Student: The target is the DNA polymerase III chi subunit from Umboniibacter, or possibly one domain of it: MTAVDFYKINDSDPASLSFCALRLACKSWRAGHNTYVHCASEEQAKALLSQLNTLSPHSLVPGYVGPYQAQSTAIAFGFDESHAPVAAAEIMIQVSSNLSKCFSRFARLLELTNTNEEYASAKREAWKFYKSRGYPLRYHEI

The starting design is a 75-residue minibinder: MKLLSVEEAEAMMNALSREFNELSEKARKELAIMWRRFKAFFQRFKSGSPEERRKLNESLLFQILEFKDIIEEAR

This is the structural model for those sequences.
Amino acid sequence: MTAVDFYKINDSDPASLSFCALRLACKSWRAGHNTYVHCASEEQAKALLSQLNTLSPHSLVPGYVGPYQAQSTAIAFGFDESHAPVAAAEIMIQVSSNLSKCFSRFARLLELTNTNEEYASAKREAWKFYKSRGYPLRYHEI
Amino acid sequence: MKLLSVEEAEAMMNALSREFNELSEKARKELAIMWRRFKAFFQRFKSGSPEERRKLNESLLFQILEFKDIIEEAR
Repeated sequence: MTAVDFYKINDSDPASLSFCALRLACKSWRAGHNTYVHCASEEQAKALLSQLNTLSPHSLVPGYVGPYQAQSTAIAFGFDESHAPVAAAEIMIQVSSNLSKCFSRFARLLELTNTNEEYASAKREAWKFYKSRGYPLRYHEI
Repeated sequence: MKLLSVEEAEAMMNALSREFNELSEKARKELAIMWRRFKAFFQRFKSGSPEERRKLNESLLFQILEFKDIIEEAR
């Protein structure tokens, strides 16, 4: 059963989501986990990949935009439900404010929230959903 | 992204250097190339023109925090 971890960012700036999503993705990748980042749009997926390359040029953490590739160790940045793994997978990082059905294929789901009212409201509804379905939940302030 | 003054960045870098030197000899050897590259990046930040510092500052905090995590993971 998917373990759900929420990470609260004490900042309302959308850039705080990108910063923290990439920090979590890089940490997951260093731990040897195949990592899938679910984005709200193609534009966001491309921006996150560009930022990954800019922010960590000497660490050489590899990434790509598009459908998850089980053979790749690079971080996947998807923006459509069809991009998610079709089989059991390790780590999902949810950047979109929407609930994704694909989360249940992962061992761990990392949810981000911040202090932007609209985004935080959507993430509170996601929390209620996971809780009502009996998923293990943990909460972290970062 | 939060931008760092040279003084703030130096303080953080000094703390990282102390933590790195506290790692086992094996861990320091495994990270040596990465650590050397990061130190070179930081020297470019310190010695750069105001314009180059501003550009490098875009990723500086992220890279410092990434290396702090890498050191902690190597303990």

How does it sit?

Tutor: All structures and binding effects here are computed, not measured. The binder docks mainly through helix 3. Its Leu61, Phe62 and Leu65 cover the target's Phe19, and Phe62 also reaches target Leu22, Arg23 and Leu55. Further along, binder Glu66 and Asp69 form salt bridges with target Arg23 and Arg30, and Glu73 with Arg30.

Student: What does Arg37Glu + Glu58Lys + Asp69Tyr do?

Tutor: It brings a large predicted loss, with no reliable pose. Binder positions 37 and 58 only graze the target, so removing Asp69's salt bridges is the likeliest cause, though the mutations aren't separated.

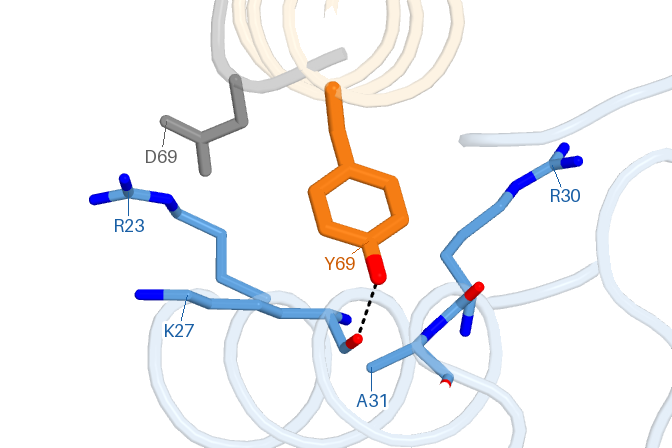
Asp69Tyr near target Arg23, Lys27 and Arg30, with the old side chain gray, the new one orange and target residues blue. Only one of the repeated predictions is pictured each time, with dashes for its possible hydrogen bonds; the discussion ignores those that don't recur across predictions.

Student: And Asp69Ile alone?

Tutor: Predicted binding is far weaker, again without a dependable pose. Isoleucine cannot pair with the target's two arginines, which suggests the carboxylate anchors the binder.

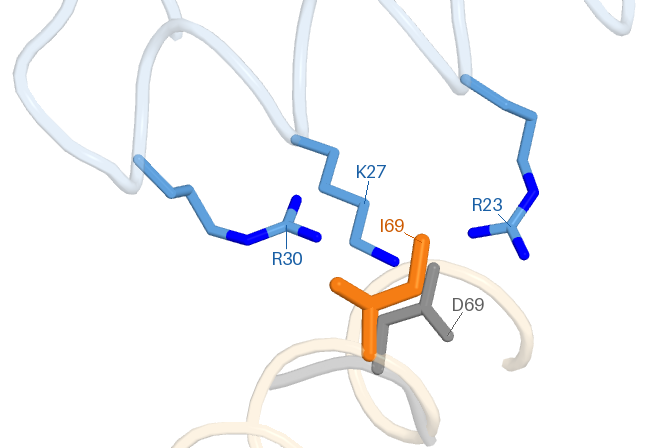
Asp69Ile overlaid on the earlier pose, beside target Arg23, Lys27 and Arg30.

Student: What about Glu66Val + Glu73Arg?

Tutor: That is expected to hurt badly. Val66 rests against target Arg23 and Cys26, and Arg73 reaches target Ala31 and His33, but both glutamates' salt bridges vanish, as does Asp69's to Arg30. New contacts apparently cannot replace charge pairing.

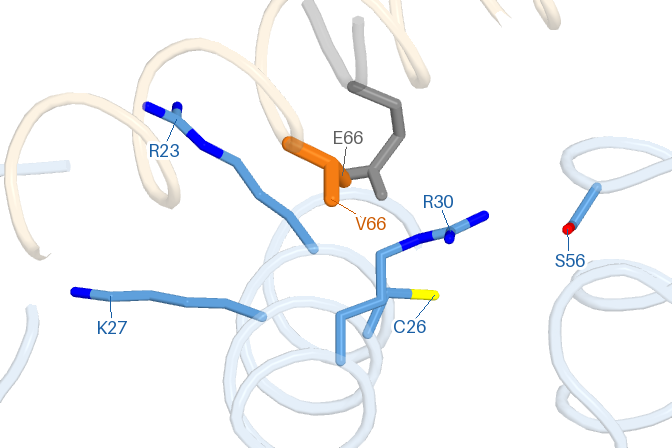
Glu66Val with target Arg23, Cys26 and Arg30.

Student: Phe62His + Asp69Glu + Glu73Gln?

Tutor: The modelled interaction gets much weaker, and the binder's placement is uncertain. Histidine brings polarity to a greasy patch, glutamate lengthens the acid at 69, and glutamine removes a charge. Any could be responsible.

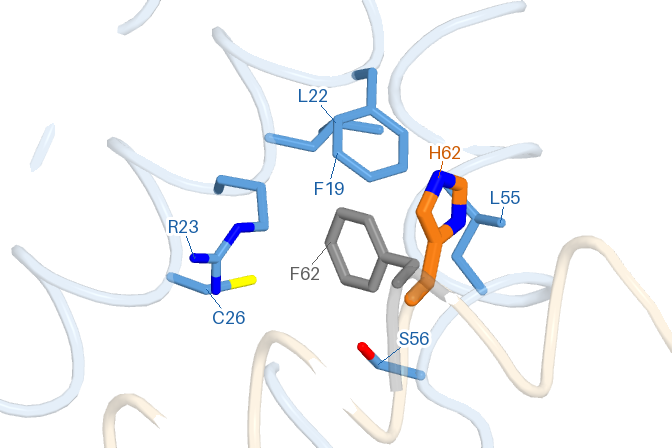
Phe62His overlaid on the earlier pose, among target Phe19, Leu22, Arg23 and Leu55.

Student: How does Leu61Val + Phe62Trp fare?

Tutor: Predicted binding is reduced. Val61 scarcely reaches target Phe19, while Trp62 spreads onto target Cys26 and Ser56. Binder Glu66 and Asp69 lose their bridges to target Arg30, so the bigger ring may shift the helix.

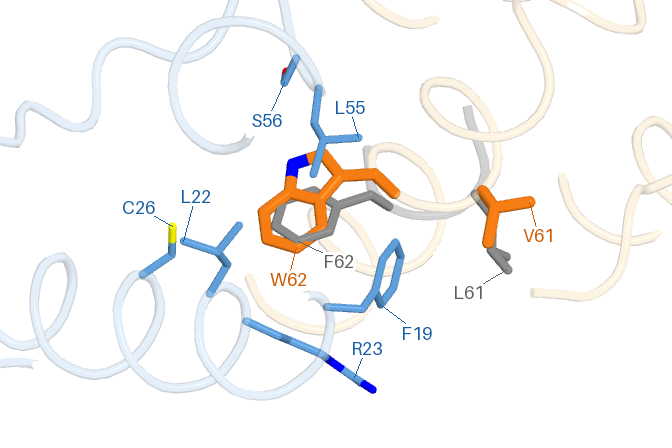
Leu61Val + Phe62Trp with target Phe19, Leu22, Cys26 and Leu55.

Student: What happens with Met1Asn?

Tutor: Predicted binding is essentially unchanged. Met1 lies against target Phe19 and Leu55, whereas asparagine just brushes target Asp11 and Asp13, so that packing seems dispensable here. The starting design stays the running best.

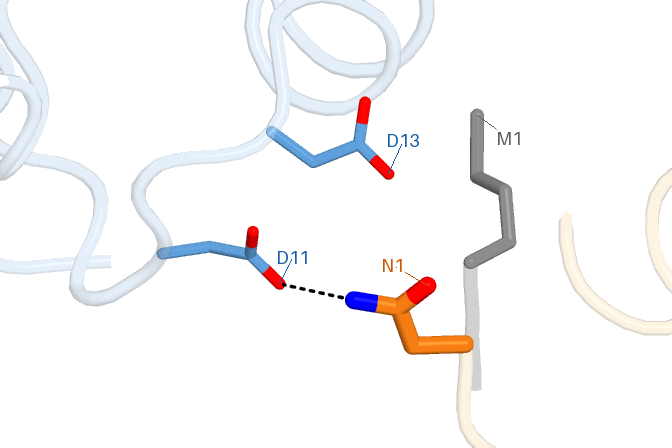
Met1Asn near target Asp11 and Asp13, with the old binder overlaid on the new pose.

Student: Phe62Ile + Asp69Trp + Ile70Val?

Tutor: The predicted loss is large, and no convincing pose emerges. The variant removes the ring from the hydrophobic patch, takes the acid from between the target's arginines and shortens a residue touching target Arg30. Their shares are unknown.

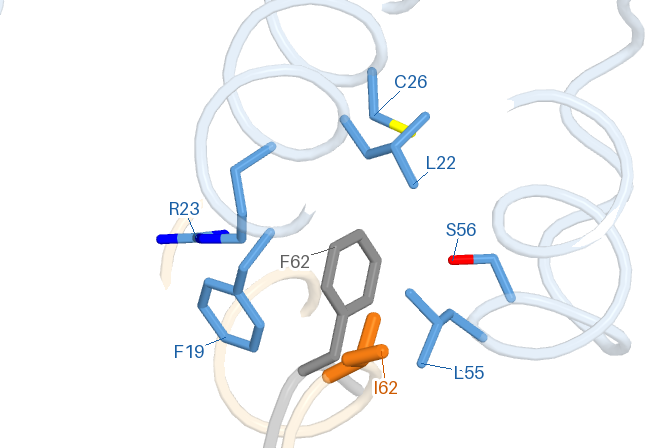
Phe62Ile overlaid on the earlier pose, near target Phe19, Leu22 and Leu55.

Student: And Leu56Met?

Tutor: It is expected to help, and becomes the running best. Neither side chain at this helix 3 position touches the target consistently, so the contacts don't explain the gain.

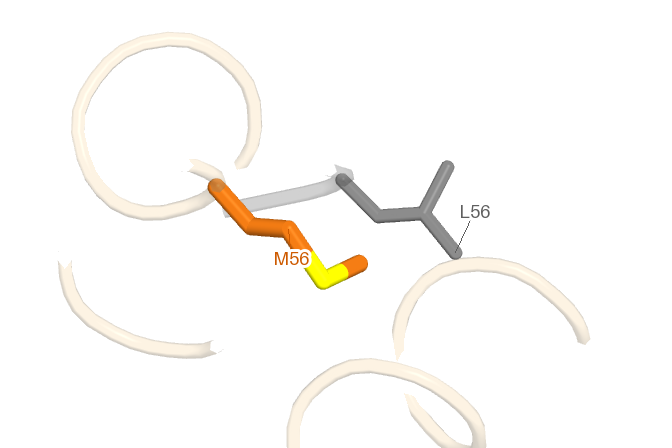
Leu56Met, with no target residue close enough to show.

Student: What does Asp69Leu do on that background?

Tutor: Predicted binding is much weaker, with no trustworthy pose. Like isoleucine, leucine offers no charge to target Arg23 and Arg30, which probably explains both results.

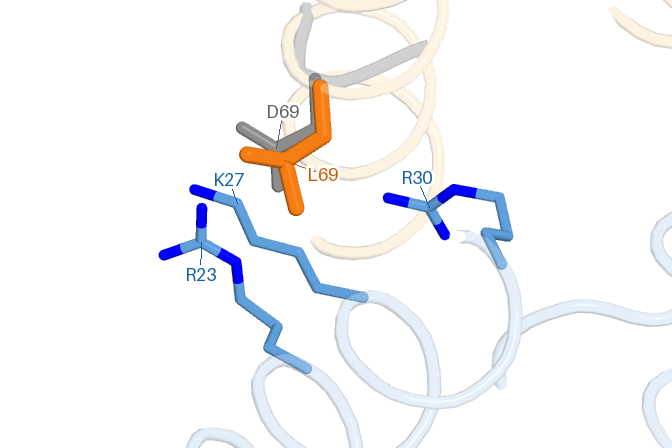
Asp69Leu overlaid on the earlier pose, beside target Arg23, Lys27 and Arg30.

Student: Arg37Asn + Lys39Gln + Glu58Ala?

Tutor: Predicted binding is improved, and all three join the running best. On helix 2, Asn37 touches target His58 as the arginine does, and position 39 stays off the interface. Ala58 only skims target Phe19 and Leu55, where the glutamate packs. Clearing a charge from that hydrophobic patch might help, but no mutation is isolated.

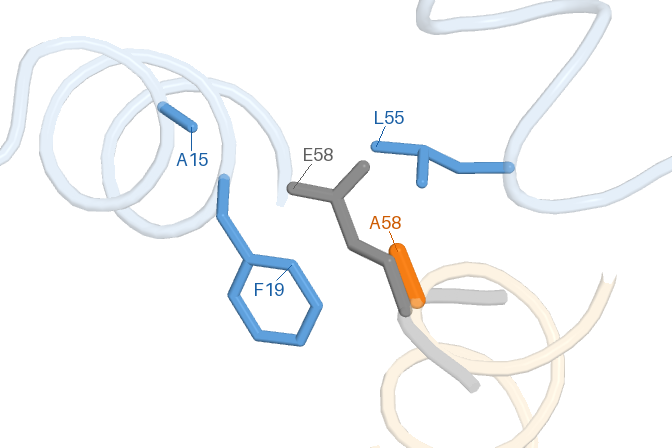
Glu58Ala with target Ala15, Phe19 and Leu55.

Student: How about Leu65Ala + Glu66Asp?

Tutor: The modelled interaction gets far weaker. Ala65 keeps the backbone hydrogen bond to target Arg23 but loses Phe19. Asp66 bridges only to target Arg30, and binder Asp69 loses that partner. Both new side chains may be too short.

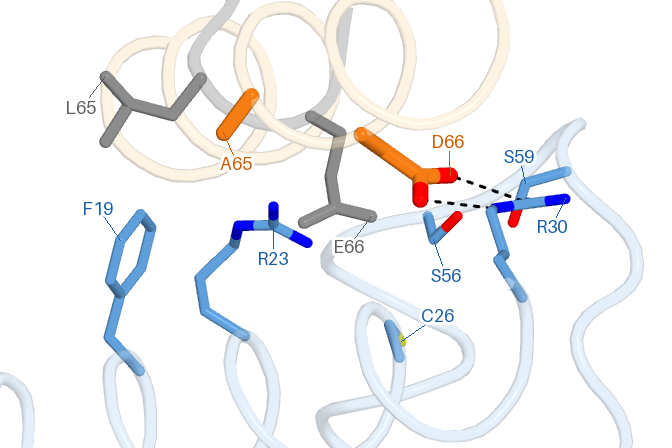
Leu65Ala + Glu66Asp with target Phe19, Arg23 and Arg30.

Student: Ser59Asn?

Tutor: That is a predicted loss. The binder's serine hydrogen-bonds to the backbone of target Leu55, while asparagine bonds to that of Thr54 instead. The small hydroxyl seems to fit this spot better.

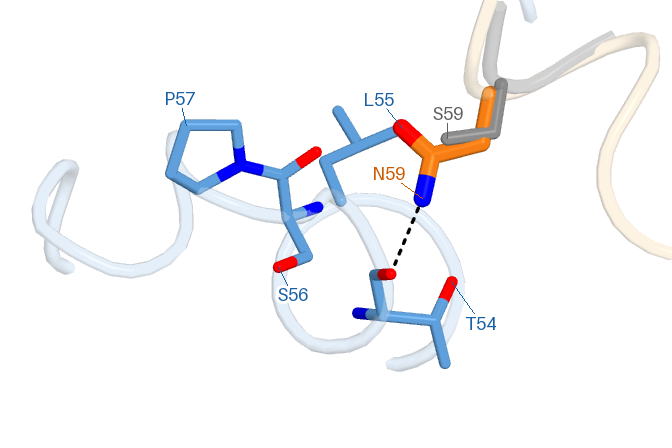
Ser59Asn beside target Thr54, Leu55 and Ser56.

Student: What about Met1Ile + Ala15Ser?

Tutor: The pair is expected to hurt. In the running best, Met1 makes a backbone hydrogen bond to target Asp13 and touches target Ala15, Ser16 and Phe19. Isoleucine keeps only Ala15 and Phe19. But Met1Asn is tolerated in the starting design, so the cause could also be binder Ser15, in helix 1, despite its lack of steady target contact.

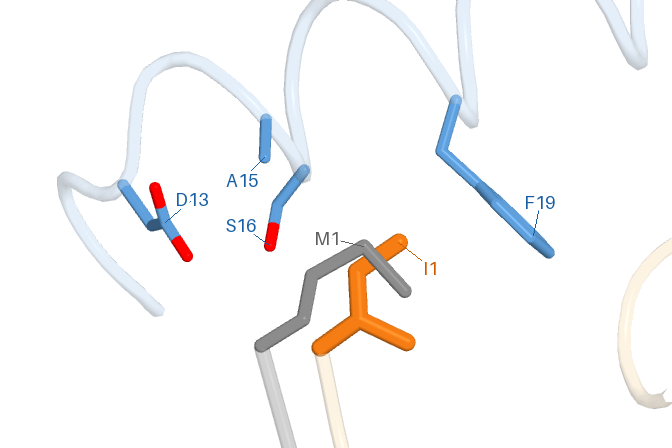
Met1Ile with target Asp13, Ala15, Ser16 and Phe19.

Student: Glu30Arg + Phe38Leu?

Tutor: Predicted binding is stronger, so both enter the running best. These helix 2 positions make no lasting target contact before or after, leaving the gain unexplained.

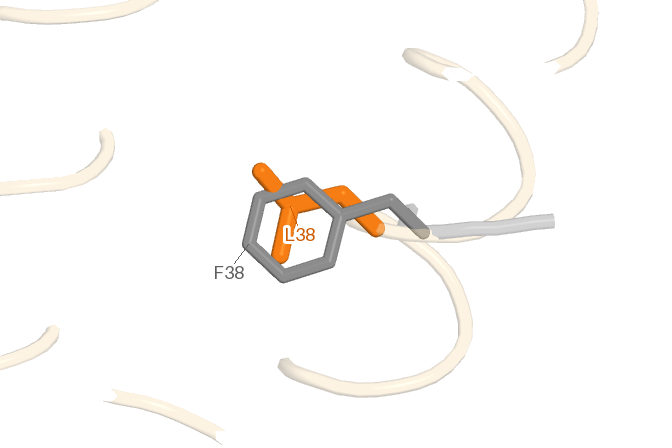
Phe38Leu, with no target residue near enough to draw.

Student: And Phe62Val + Glu66Tyr + Ile70Tyr?

Tutor: Predicted binding is sharply reduced, and the pose is unresolved. Valine probably underfills Phe62's site, while the tyrosines add bulk near target Arg30 and remove Glu66's salt bridge to it.

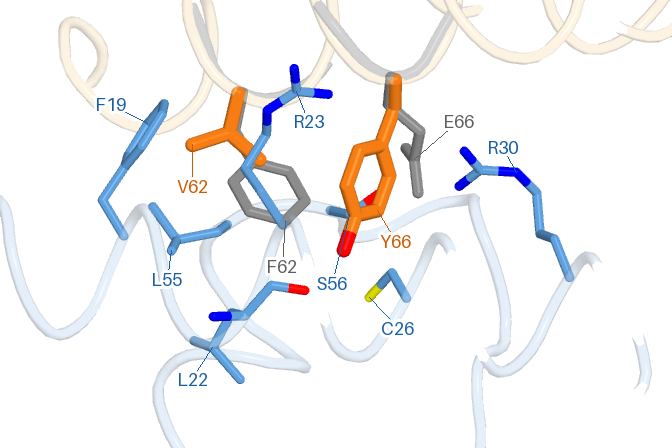
Phe62Val + Glu66Tyr overlaid on the earlier pose, with target Phe19, Arg23, Arg30 and Leu55.

Student: Ser59Gln + Glu66Asp?

Tutor: The modelled interaction gets weaker. Gln59 lacks the serine's hydrogen bonds to the backbone of target Thr54 and Leu55. Asp66 keeps a bridge to target Arg30 but loses the hydrogen bond to target Ser56, and binder Asp69 and Glu73 lose their Arg30 bridges. Both Asp66 variants disturb Asp69, hinting that length matters at 66.

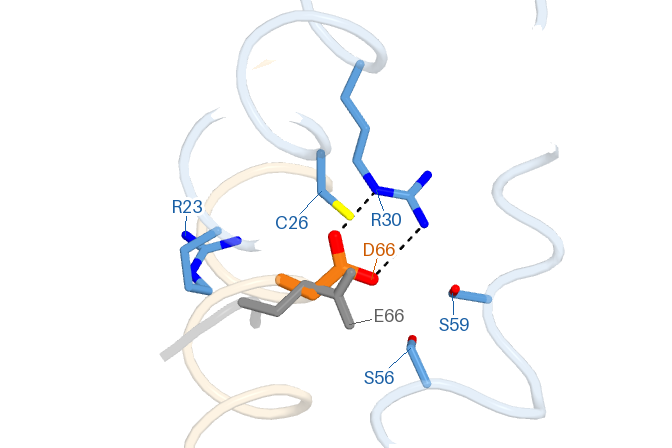
Glu66Asp with target Arg23, Arg30 and Ser56.

Student: What does Leu65Glu + Asp69Gln do?

Tutor: It gives a large predicted loss and no settled pose. Glutamate puts a charge where leucine covers target Phe19, and glutamine cannot form Asp69's salt bridges. A nearby acid apparently doesn't compensate.

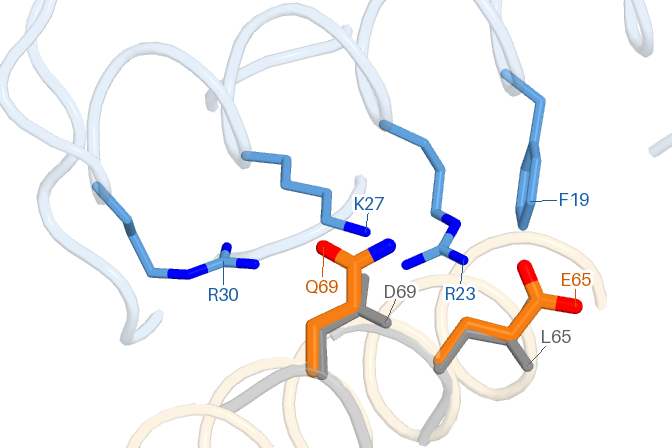
Leu65Glu + Asp69Gln overlaid on the earlier pose, with target Phe19, Arg23 and Arg30.

Student: Which design is best overall?

Tutor: The one carrying Glu30Arg + Arg37Asn + Phe38Leu + Lys39Gln + Leu56Met + Glu58Ala. Its predicted binding is far stronger than the starting design's, with a confidently modelled interface. Its sequence is: MKLLSVEEAEAMMNALSREFNELSEKARKRLAIMWRNLQAFFQRFKSGSPEERRKMNASLLFQILEFKDIIEEAR

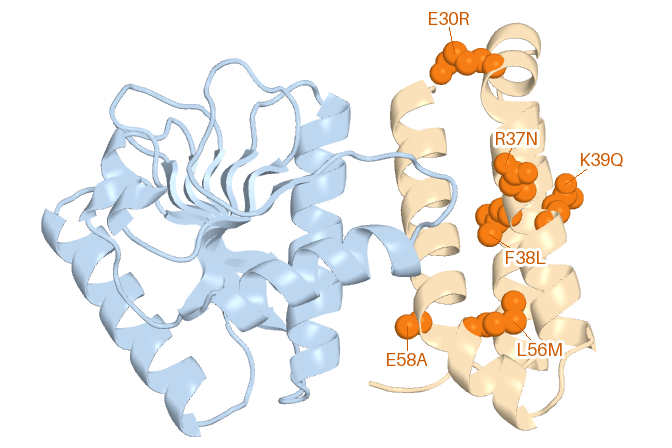
The final complex, with the target pale blue, the binder pale orange and side chains that differ from the start as orange spheres.

Student: So what does this target want from a binder?

Tutor: The predictions favor a helix with a hydrophobic stretch followed by an acidic one. Binder Leu61, Phe62 and Leu65 cover the patch around target Phe19, while a small Ser59 hydrogen-bonds to the target backbone at Thr54 and Leu55. Binder Glu66, Asp69 and Glu73 surround target Arg30, with Ile70 alongside and Asp69 also holding Arg23.

They disfavor hydrophobic residues at 69 and asparagine at 59, the lessons backed by single mutations. Less certainly, they argue against resizing 61, 62 or 65, making 62 or 65 polar, and shortening or removing the other acids. The predicted gains all leave that core intact and come at the interface's edge or away from it.